Scientist: The target is the fibronectin type-III domain of human Target of Nesh-SH3: KPLQLVVGTLTPSSVFLSWGFLINPHHDWTLPSHCPNDRFYTIRYREKDKEKKWIFQICPATETIVENLKPNTVYEFGVKDNVEGGIWSKIFNHKTVVG

The starting nanobody, numbered sequentially along its chain, is: QVQLVESGGGSVQAGGSLRLSCAASGRTSSLKSMAWFRQAPGKERENVAVIQLDIPYTYYAESVKGRFTISRDNAKNTVYLQMNSLKPEDTAVYYCAAVRRRLIIMDDPDLADYWGQGTQVTVSS

Structure prediction before any mutation:
């Protein structure tokens, strides 16, 4: 089952990403008791509609900050479990704020 | 500011081995990954391997898998590329790069934050 991804703006050039199967503030956190420690995730992102290559980062947690983005610009984001056969989340479009 | 200095290049016959080193100095605490690139004459610079500095994860280009090994010594701020079973096609200038992000692959050289000046590797038939 694909992970659910949430994207929020921090600054005009950065965003906050968080993901899991159940993104609920009262039940939060991916389930460490059901998953091994040292689980890694792969995020991908790129500027939308510019035929750009994806940028891939590895994350040892269920959240990260993506920096060095252009302000006022729509980016595509996705995440997957970094295991063989991991399934990409749906693409989440997010526009950075104006600078 | 981060400075990267490569060493260990040279000439070797096909089937031989070389070990490259890349020493990082300056504000190295911000670095998350380091990589080796190579550029053969008339070709674009290509990513050969990537190593994450704070988690146990590496990447290799398909053309070098099983022959090259990237490793690190964090105490010395140094990354190595052990190159075995060298082929004439491996002849290139090899560059060290460093990045403040945990990039898995660097198929665009503009993703790197810092570059070394390169070291020549020549593999003769």
């Amino acid at each position: 089952k694909p992970l659910q991804l949430v994207v929020g703006t921090l600054t005009p050039s950065s965003v906050f990403l968080s993901w899991g199967f159940l993104i609920n503030p009262h039940h939060d956190w991916t389930l460490p008791s059901h998953c091994p420690n040292d689980r890694f995730y792969t995020i991908r992102y790129r500027e939308k509609d510019k035929e750009k290559k994806w940028i891939f980062q590895i994350c040892p947690a269920t959240e990260t900050i993506v920096e060095n983005l252009k302000p006022n610009t729509v980016y595509e984001f996705g995440v997957k479990d970094n295991v063989e056969g991991g399934i990409w989340s749906k693409i989440f479009n997010h526009k950075t704020v104006v600078g | 500011q981060v400075q990267l200095v490569e060493s260990g290049g040279g000439s070797v016959q096909a089937g031989g081995s070389l070990r490259l080193s890349c020493a990082a100095s300056g504000r190295t605490s911000s670095l998350k990954s380091m990589a080796w690139f190579r550029q053969a004459p008339g070709k674009e610079r290509e990513n050969v391997a990537v190593i994450q500095l704070d988690i146990p994860y590496t990447y290799y280009a398909e053309s070098v898998k099983g022959r090259f090994t990237i490793s690190r010594d964090n105490a010395k701020n140094t990354v190595y590329l052990q190159m075995n079973s060298l082929k004439p096609e491996d002849t290139a200038v090899y560059y060290c790069a460093a990045v403040r992000r945990r990039l898995i692959i660097m198929d665009d050289p503009d993703l790197a934050d810092y570059w070394g000046q390169g070291t020549q590797v020549t593999v003769s038939s």

All structures and effects here are computed, not measured, and real binding may differ.

How is predicted binding affected by I105V, in CDR3?

Colleague: Positively. Isoleucine and the smaller valine both just graze the target's Phe56, so the contacts don't explain the gain. This becomes the best design so far. Each mutant builds on the best at that point, and only improvements are kept.

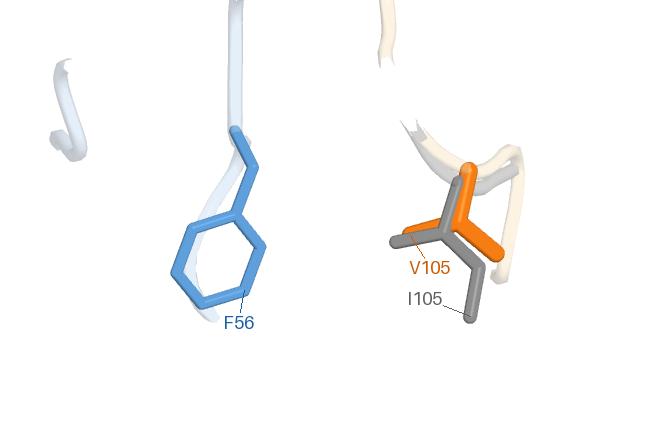
I105V beside the target's Phe56, with the old side chain gray, the new one orange and target residues blue. Here and below, any dashes link polar atoms that lie close in one sampled model; a bond that most other predictions lack is treated as absent in the text.

Scientist: Quick check on I55W+R102Q: predicted gain, loss or wash?

Colleague: A large loss, with no reliable binding pose. The binder's Ile55, in CDR2, had rested against the target's Phe40, Ile58 and Pro60. Its Arg102, in CDR3, had met the latter two and formed a backbone hydrogen bond with Ile58. Tryptophan may crowd this hydrophobic patch, but either substitution could be responsible.

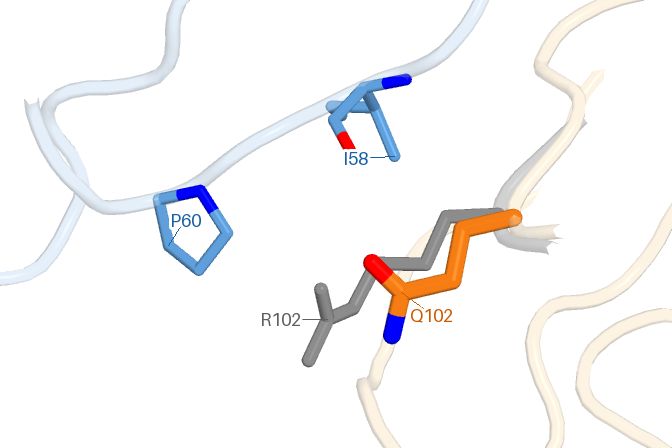
R102Q near the target's Ile58 and Pro60.

Scientist: Is the binder expected to bind better with Q52Y+L103I?

Colleague: No, far worse, and its placement becomes uncertain. The binder's Gln52, in CDR2, had leaned on the target's Ile58, while its Leu103, in CDR3, skimmed the target's Ile55, Phe56 and Gln57. The added ring or the branching near the backbone might fit poorly.

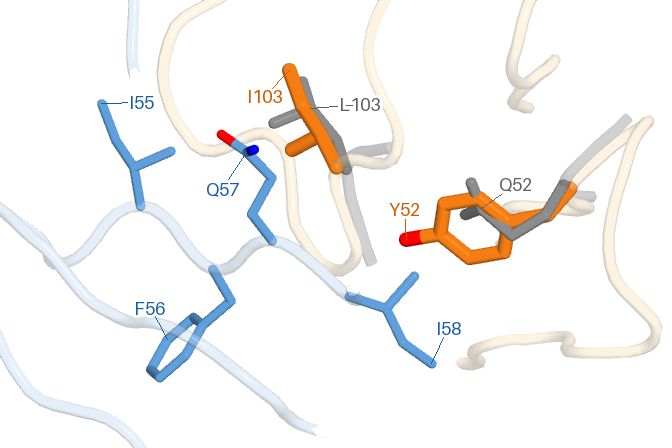
Q52Y+L103I with the target's Ile55, Phe56, Gln57 and Ile58.

Scientist: Does R101A+L103F reduce the predicted hold on the target?

Colleague: No, the hold becomes firmer. In CDR3, Ala101 gives up arginine's hydrogen bond to the target's Tyr45 and only brushes Gln57. Phe103, however, settles against the target's Ile55 and Gln57, which leucine hardly reached. The broader ring plausibly fills that space better, though this pair can't apportion credit. Both substitutions join Val105 in the best design so far.

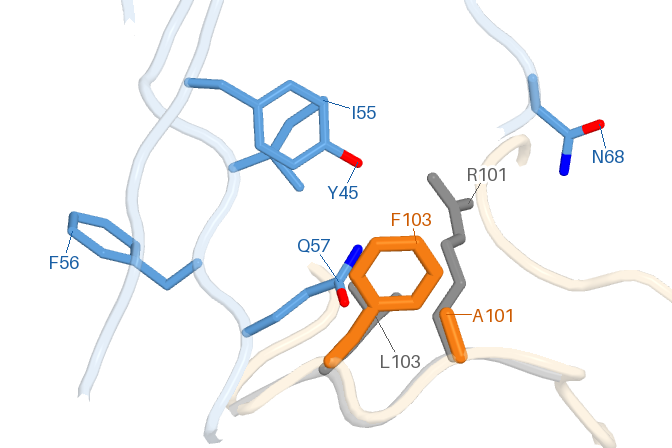
R101A+L103F with the target's Tyr45, Ile55 and Gln57.

Scientist: Does I55S+D107Y improve predicted recognition of the target?

Colleague: No, it worsens greatly, and no dependable pose emerges. Serine removes the hydrophobic bulk facing the target's Phe40, Ile58 and Pro60. Tyrosine replaces the charge of CDR3's Asp107, which lightly touched the target's Lys53. Either could hurt.

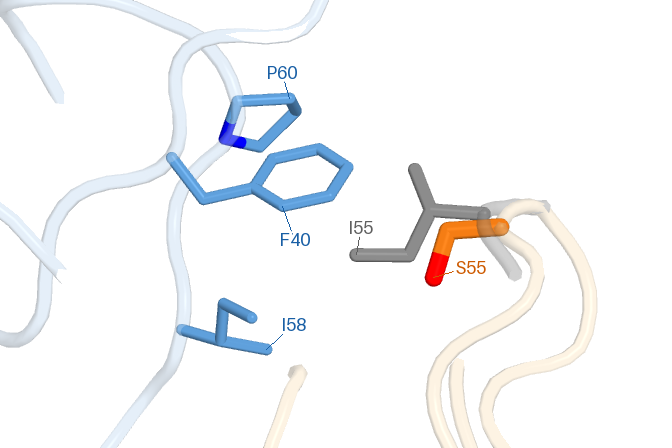
I55S laid onto the earlier design's pose, with the target's Phe40, Ile58 and Pro60.

Scientist: What does Y57P+R102I do to predicted binding?

Colleague: It weakens it sharply, leaving the pose unresolved. The binder's Tyr57, in CDR2, and Arg102 both lay against the target's Ile58. Proline removes a ring and constrains the backbone, while isoleucine lacks arginine's reach, so both are suspects.

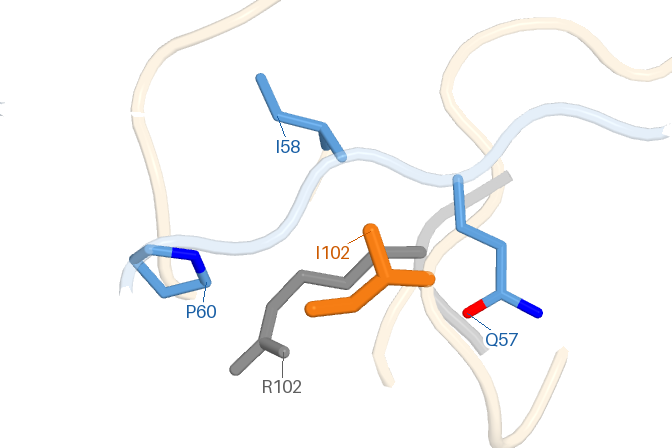
R102I laid onto the earlier design's pose, with the target's Gln57, Ile58 and Pro60.

Scientist: Is F103M+I104L a predicted gain, loss or wash?

Colleague: A loss. Met103 keeps the target's Gln57 but loses its Ile55. Leu104 preserves isoleucine's backbone hydrogen bond to the target's Phe56 and its contacts from Phe56 to Ile58, but misses Thr42. The binder's Val105 now presses on Phe56, apparently without making up the difference.

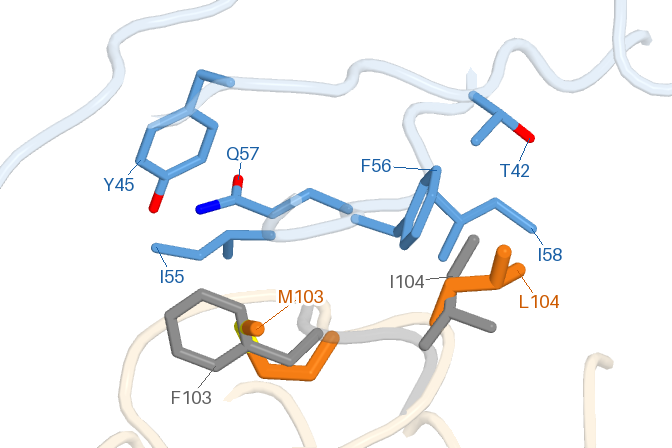
F103M+I104L with the target's Thr42, Ile55, Phe56, Gln57 and Ile58.

Scientist: Should I55V+L111I bind better?

Colleague: No, the prediction is worse. The shorter Val55 keeps the target's Phe40 and Pro60 but not Ile58, and CDR3's residue 111 lets go of the target's Ile55. The binder's Gln52 also leaves Ile58, and its Ile104 leaves Thr42. Its Tyr57 gains contact with Phe40 and a hydrogen bond to Asn82, which seemingly don't compensate.

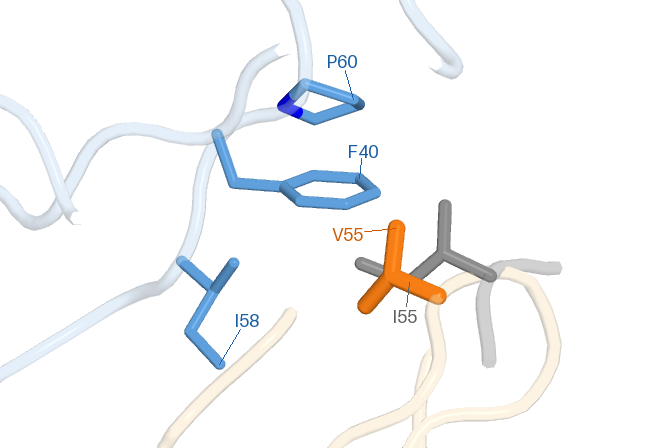
I55V with the target's Phe40, Ile58 and Pro60.

Scientist: Does I55F+P56A loosen the modelled hold?

Colleague: Yes, greatly. The binder's Phe55 keeps isoleucine's partners, and its Tyr57 reaches the target's Phe40. But the binder's Pro56 had nestled against Phe40, and alanine scarcely meets it. Proline may supply both contact surface and stiffness to CDR2, although the larger residue 55 could also be at fault.

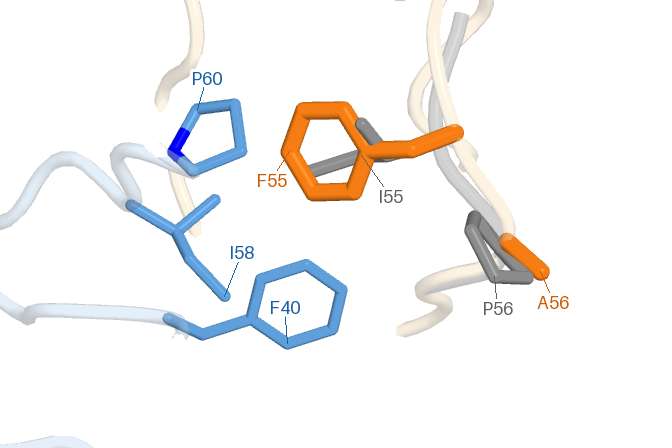
I55F+P56A with the target's Phe40, Ile58 and Pro60.

Scientist: Is recognition expected to improve with I55Y+F103Y?

Colleague: No, it falls steeply. The binder's Tyr55 retains the target's Phe40 and Ile58 but loses Pro60. Tyr103 has the same partners as phenylalanine. Polar hydroxyls may sit poorly against these largely nonpolar surfaces, but I can't say which matters.

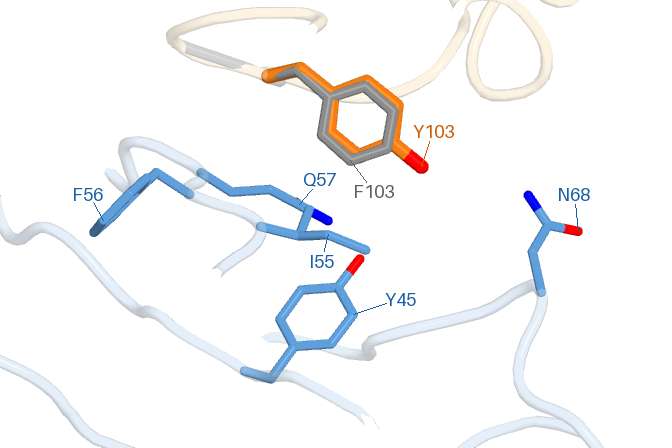
F103Y with the target's Tyr45, Ile55, Phe56 and Gln57.

Scientist: How does P56M+R102S affect computed binding?

Colleague: Very negatively, and the binder has no trustworthy placement. Flexible methionine replaces the proline ring on the target's Phe40, and serine is probably too short to cover Ile58 and Pro60 as arginine did.

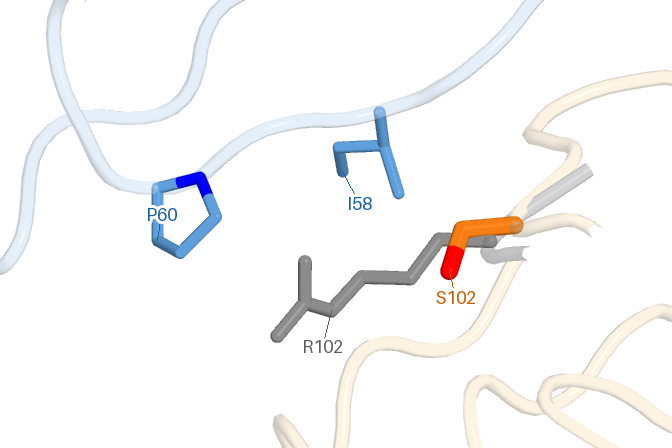
R102S near the target's Ile58 and Pro60.

Scientist: Gain, loss or wash for P56A+F103M, as predicted?

Colleague: A large loss. Ala56 again has little contact with the target's Phe40, and Met103 keeps the target's Ile55 but loses Gln57. The earlier Met103 mutant suffered less, which points toward the missing proline without isolating it.

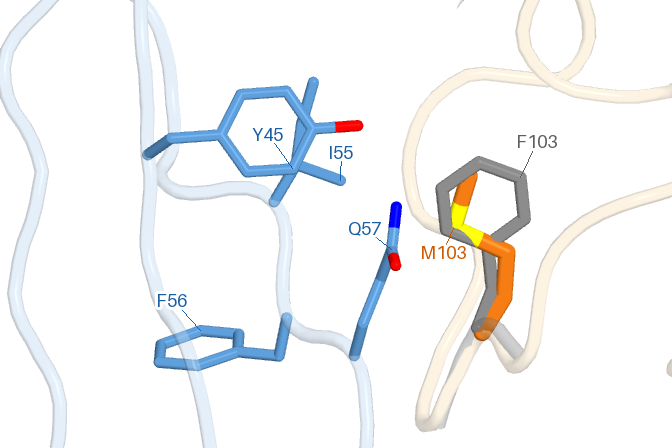
F103M with the target's Tyr45, Ile55, Phe56 and Gln57.

Scientist: Is binding predicted to be better with R102Y alone?

Colleague: No, much worse. Tyrosine keeps the backbone hydrogen bond and still lies against the target's Ile58 and Pro60. Yet the binder's Gln52 loses Ile58 and its Ile104 loses Thr42. I infer that arginine's long, flexible chain accommodates its neighbours better than a rigid ring does.

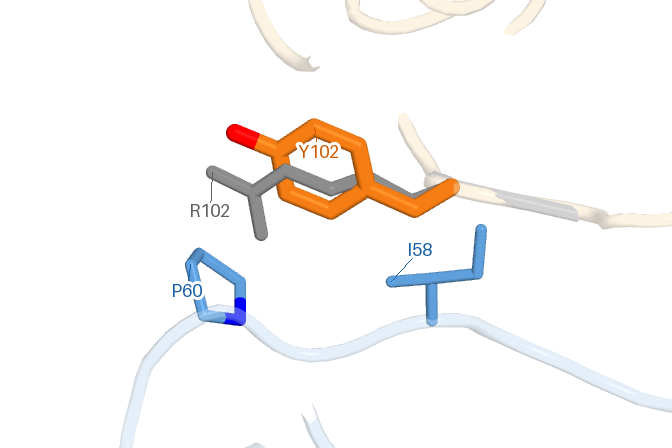
R102Y with the target's Ile58 and Pro60.

Scientist: Does P56S+L111K reduce the expected hold?

Colleague: Yes, by a lot. Ser56 only grazes the target's Phe40, echoing alanine. Lys111 still meets the target's Ile55, but brings a charge beside a hydrophobic side chain, which may add to the cost.

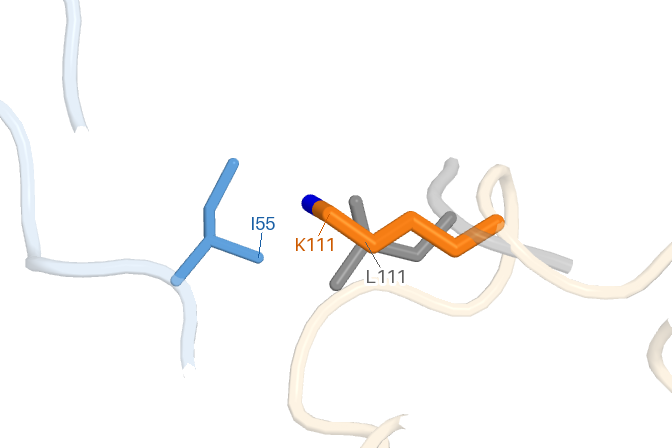
L111K beside the target's Ile55.

Scientist: Does D107W confer better predicted recognition?

Colleague: No, far poorer, with no convincing pose. Aspartate's contact with the target's Lys53 was slight, yet this substitution suffices. A small acidic residue may suit the nearby positive charge or help shape CDR3, which would also fit the Tyr107 mutant.

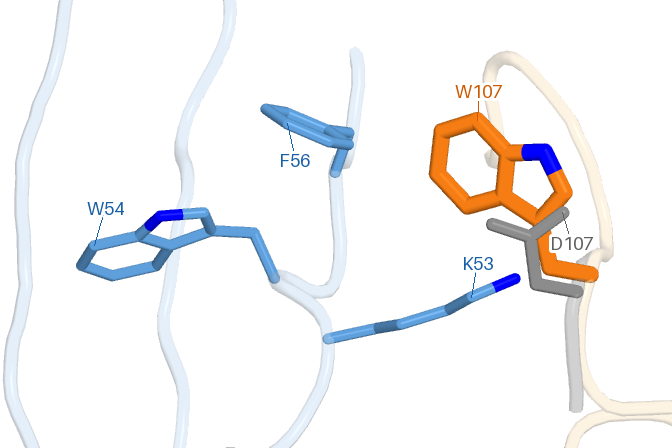
D107W near the target's Lys53, Trp54 and Phe56.

Scientist: How is modelled binding affected by I55L+F103M?

Colleague: Negatively. Both new residues keep their predecessors' partners, and the binder's Tyr57 adds the target's Phe40, so the contacts don't explain it. Side-chain shape may matter at either position.

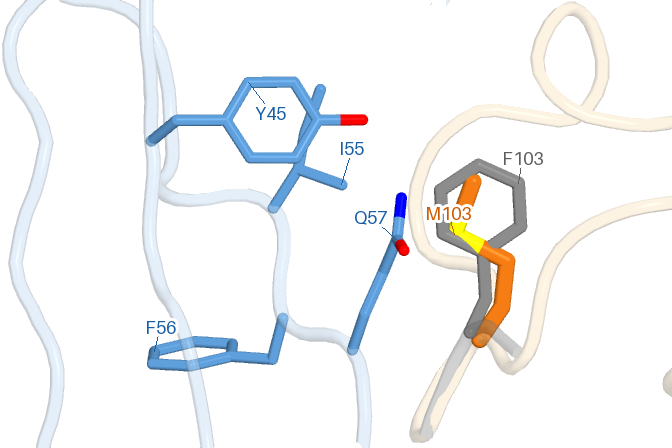
F103M with the target's Tyr45, Ile55, Phe56 and Gln57.

Scientist: And I104N: expected gain, loss or wash?

Colleague: A large loss. Asparagine keeps the backbone hydrogen bond and touches the target's Phe56 and Ile58, but drops Thr42 and Gln57. The binder's Gln52 also slips off Ile58. Backbone pairing with this strand apparently needs a well-fitting hydrophobic side chain alongside it.

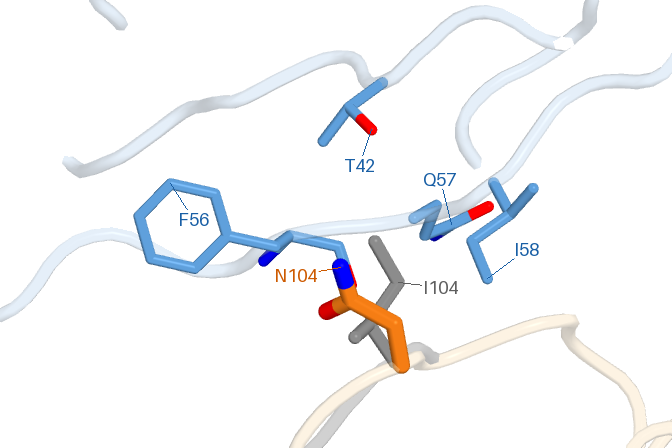
I104N with the target's Thr42, Phe56, Gln57 and Ile58.

Scientist: Is the binder predicted to bind better with A101R, restoring the original residue?

Colleague: No, far worse. Where alanine brushed the target's Gln57, arginine now forms a salt bridge with Glu67 instead of its former bond to Tyr45. So with Phe103 present, alanine is preferred, perhaps because a long charged chain fits awkwardly near the ring. A salt bridge guarantees no gain.

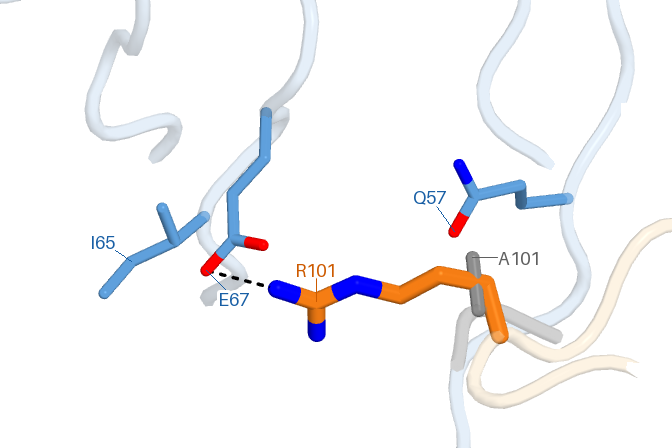
A101R with the target's Gln57, Ile65 and Glu67.

Scientist: Does V105Y+M106F weaken the predicted hold?

Colleague: No, it strengthens it, and both substitutions are kept. Val105 had no consistent target contact, whereas Tyr105 rests against the target's Phe56, a plausible aromatic pairing. CDR3's residue 106 makes no lasting contact before or after, though an indirect contribution is possible.

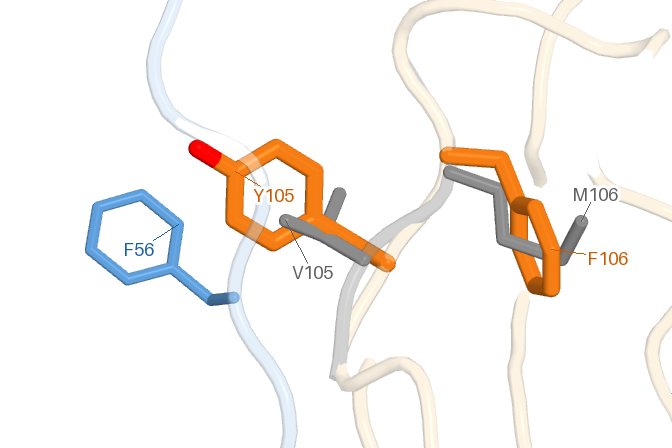
V105Y+M106F near the target's Phe56.

Scientist: Which design comes out best overall?

Colleague: That one, carrying R101A+L103F+I105Y+M106F relative to the start. It is predicted to bind far better than the starting nanobody, with a confidently modelled interface.

Its sequence is: QVQLVESGGGSVQAGGSLRLSCAASGRTSSLKSMAWFRQAPGKERENVAVIQLDIPYTYYAESVKGRFTISRDNAKNTVYLQMNSLKPEDTAVYYCAAVRARFIYFDDPDLADYWGQGTQVTVSS

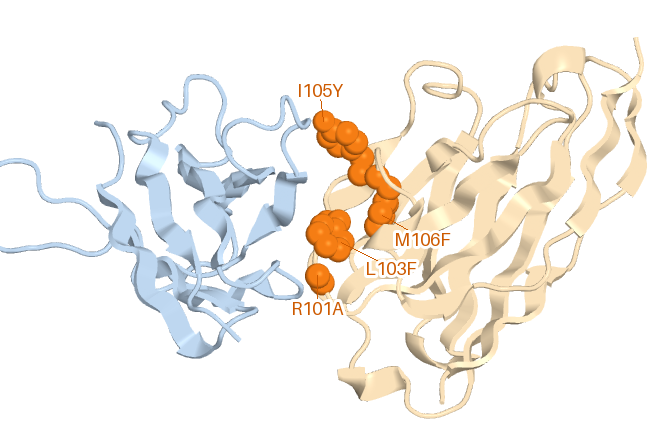
The final complex, with the target pale blue, the binder pale orange and side chains that differ from the start as orange spheres.

Scientist: So what does this target want from a binder?

Colleague: The predictions favor backbone pairing with the target's strand from Ile55 to Ile58, surrounded by closely fitted, mostly hydrophobic side chains. In CDR3, Arg102 and Ile104 hydrogen-bond to the backbone of the target's Ile58 and Phe56, and seem to need arginine's flexible length and isoleucine's nonpolar branching. Phe103 covers the target's Ile55 and Gln57, Tyr105 meets its Phe56, Leu111 meets its Ile55, and Asp107 sits by its Lys53.

In CDR2, the predictions favor Ile55 and Pro56 at the target's patch of Phe40, Ile58 and Pro60, with Gln52 and Tyr57 against Ile58. Every mutant altering these binder residues fares worse, though always with a second substitution present.

The clearest things to avoid, from single substitutions, are arginine at binder position 101 alongside Phe103, tyrosine at 102, polar asparagine at 104 and bulky tryptophan at 107.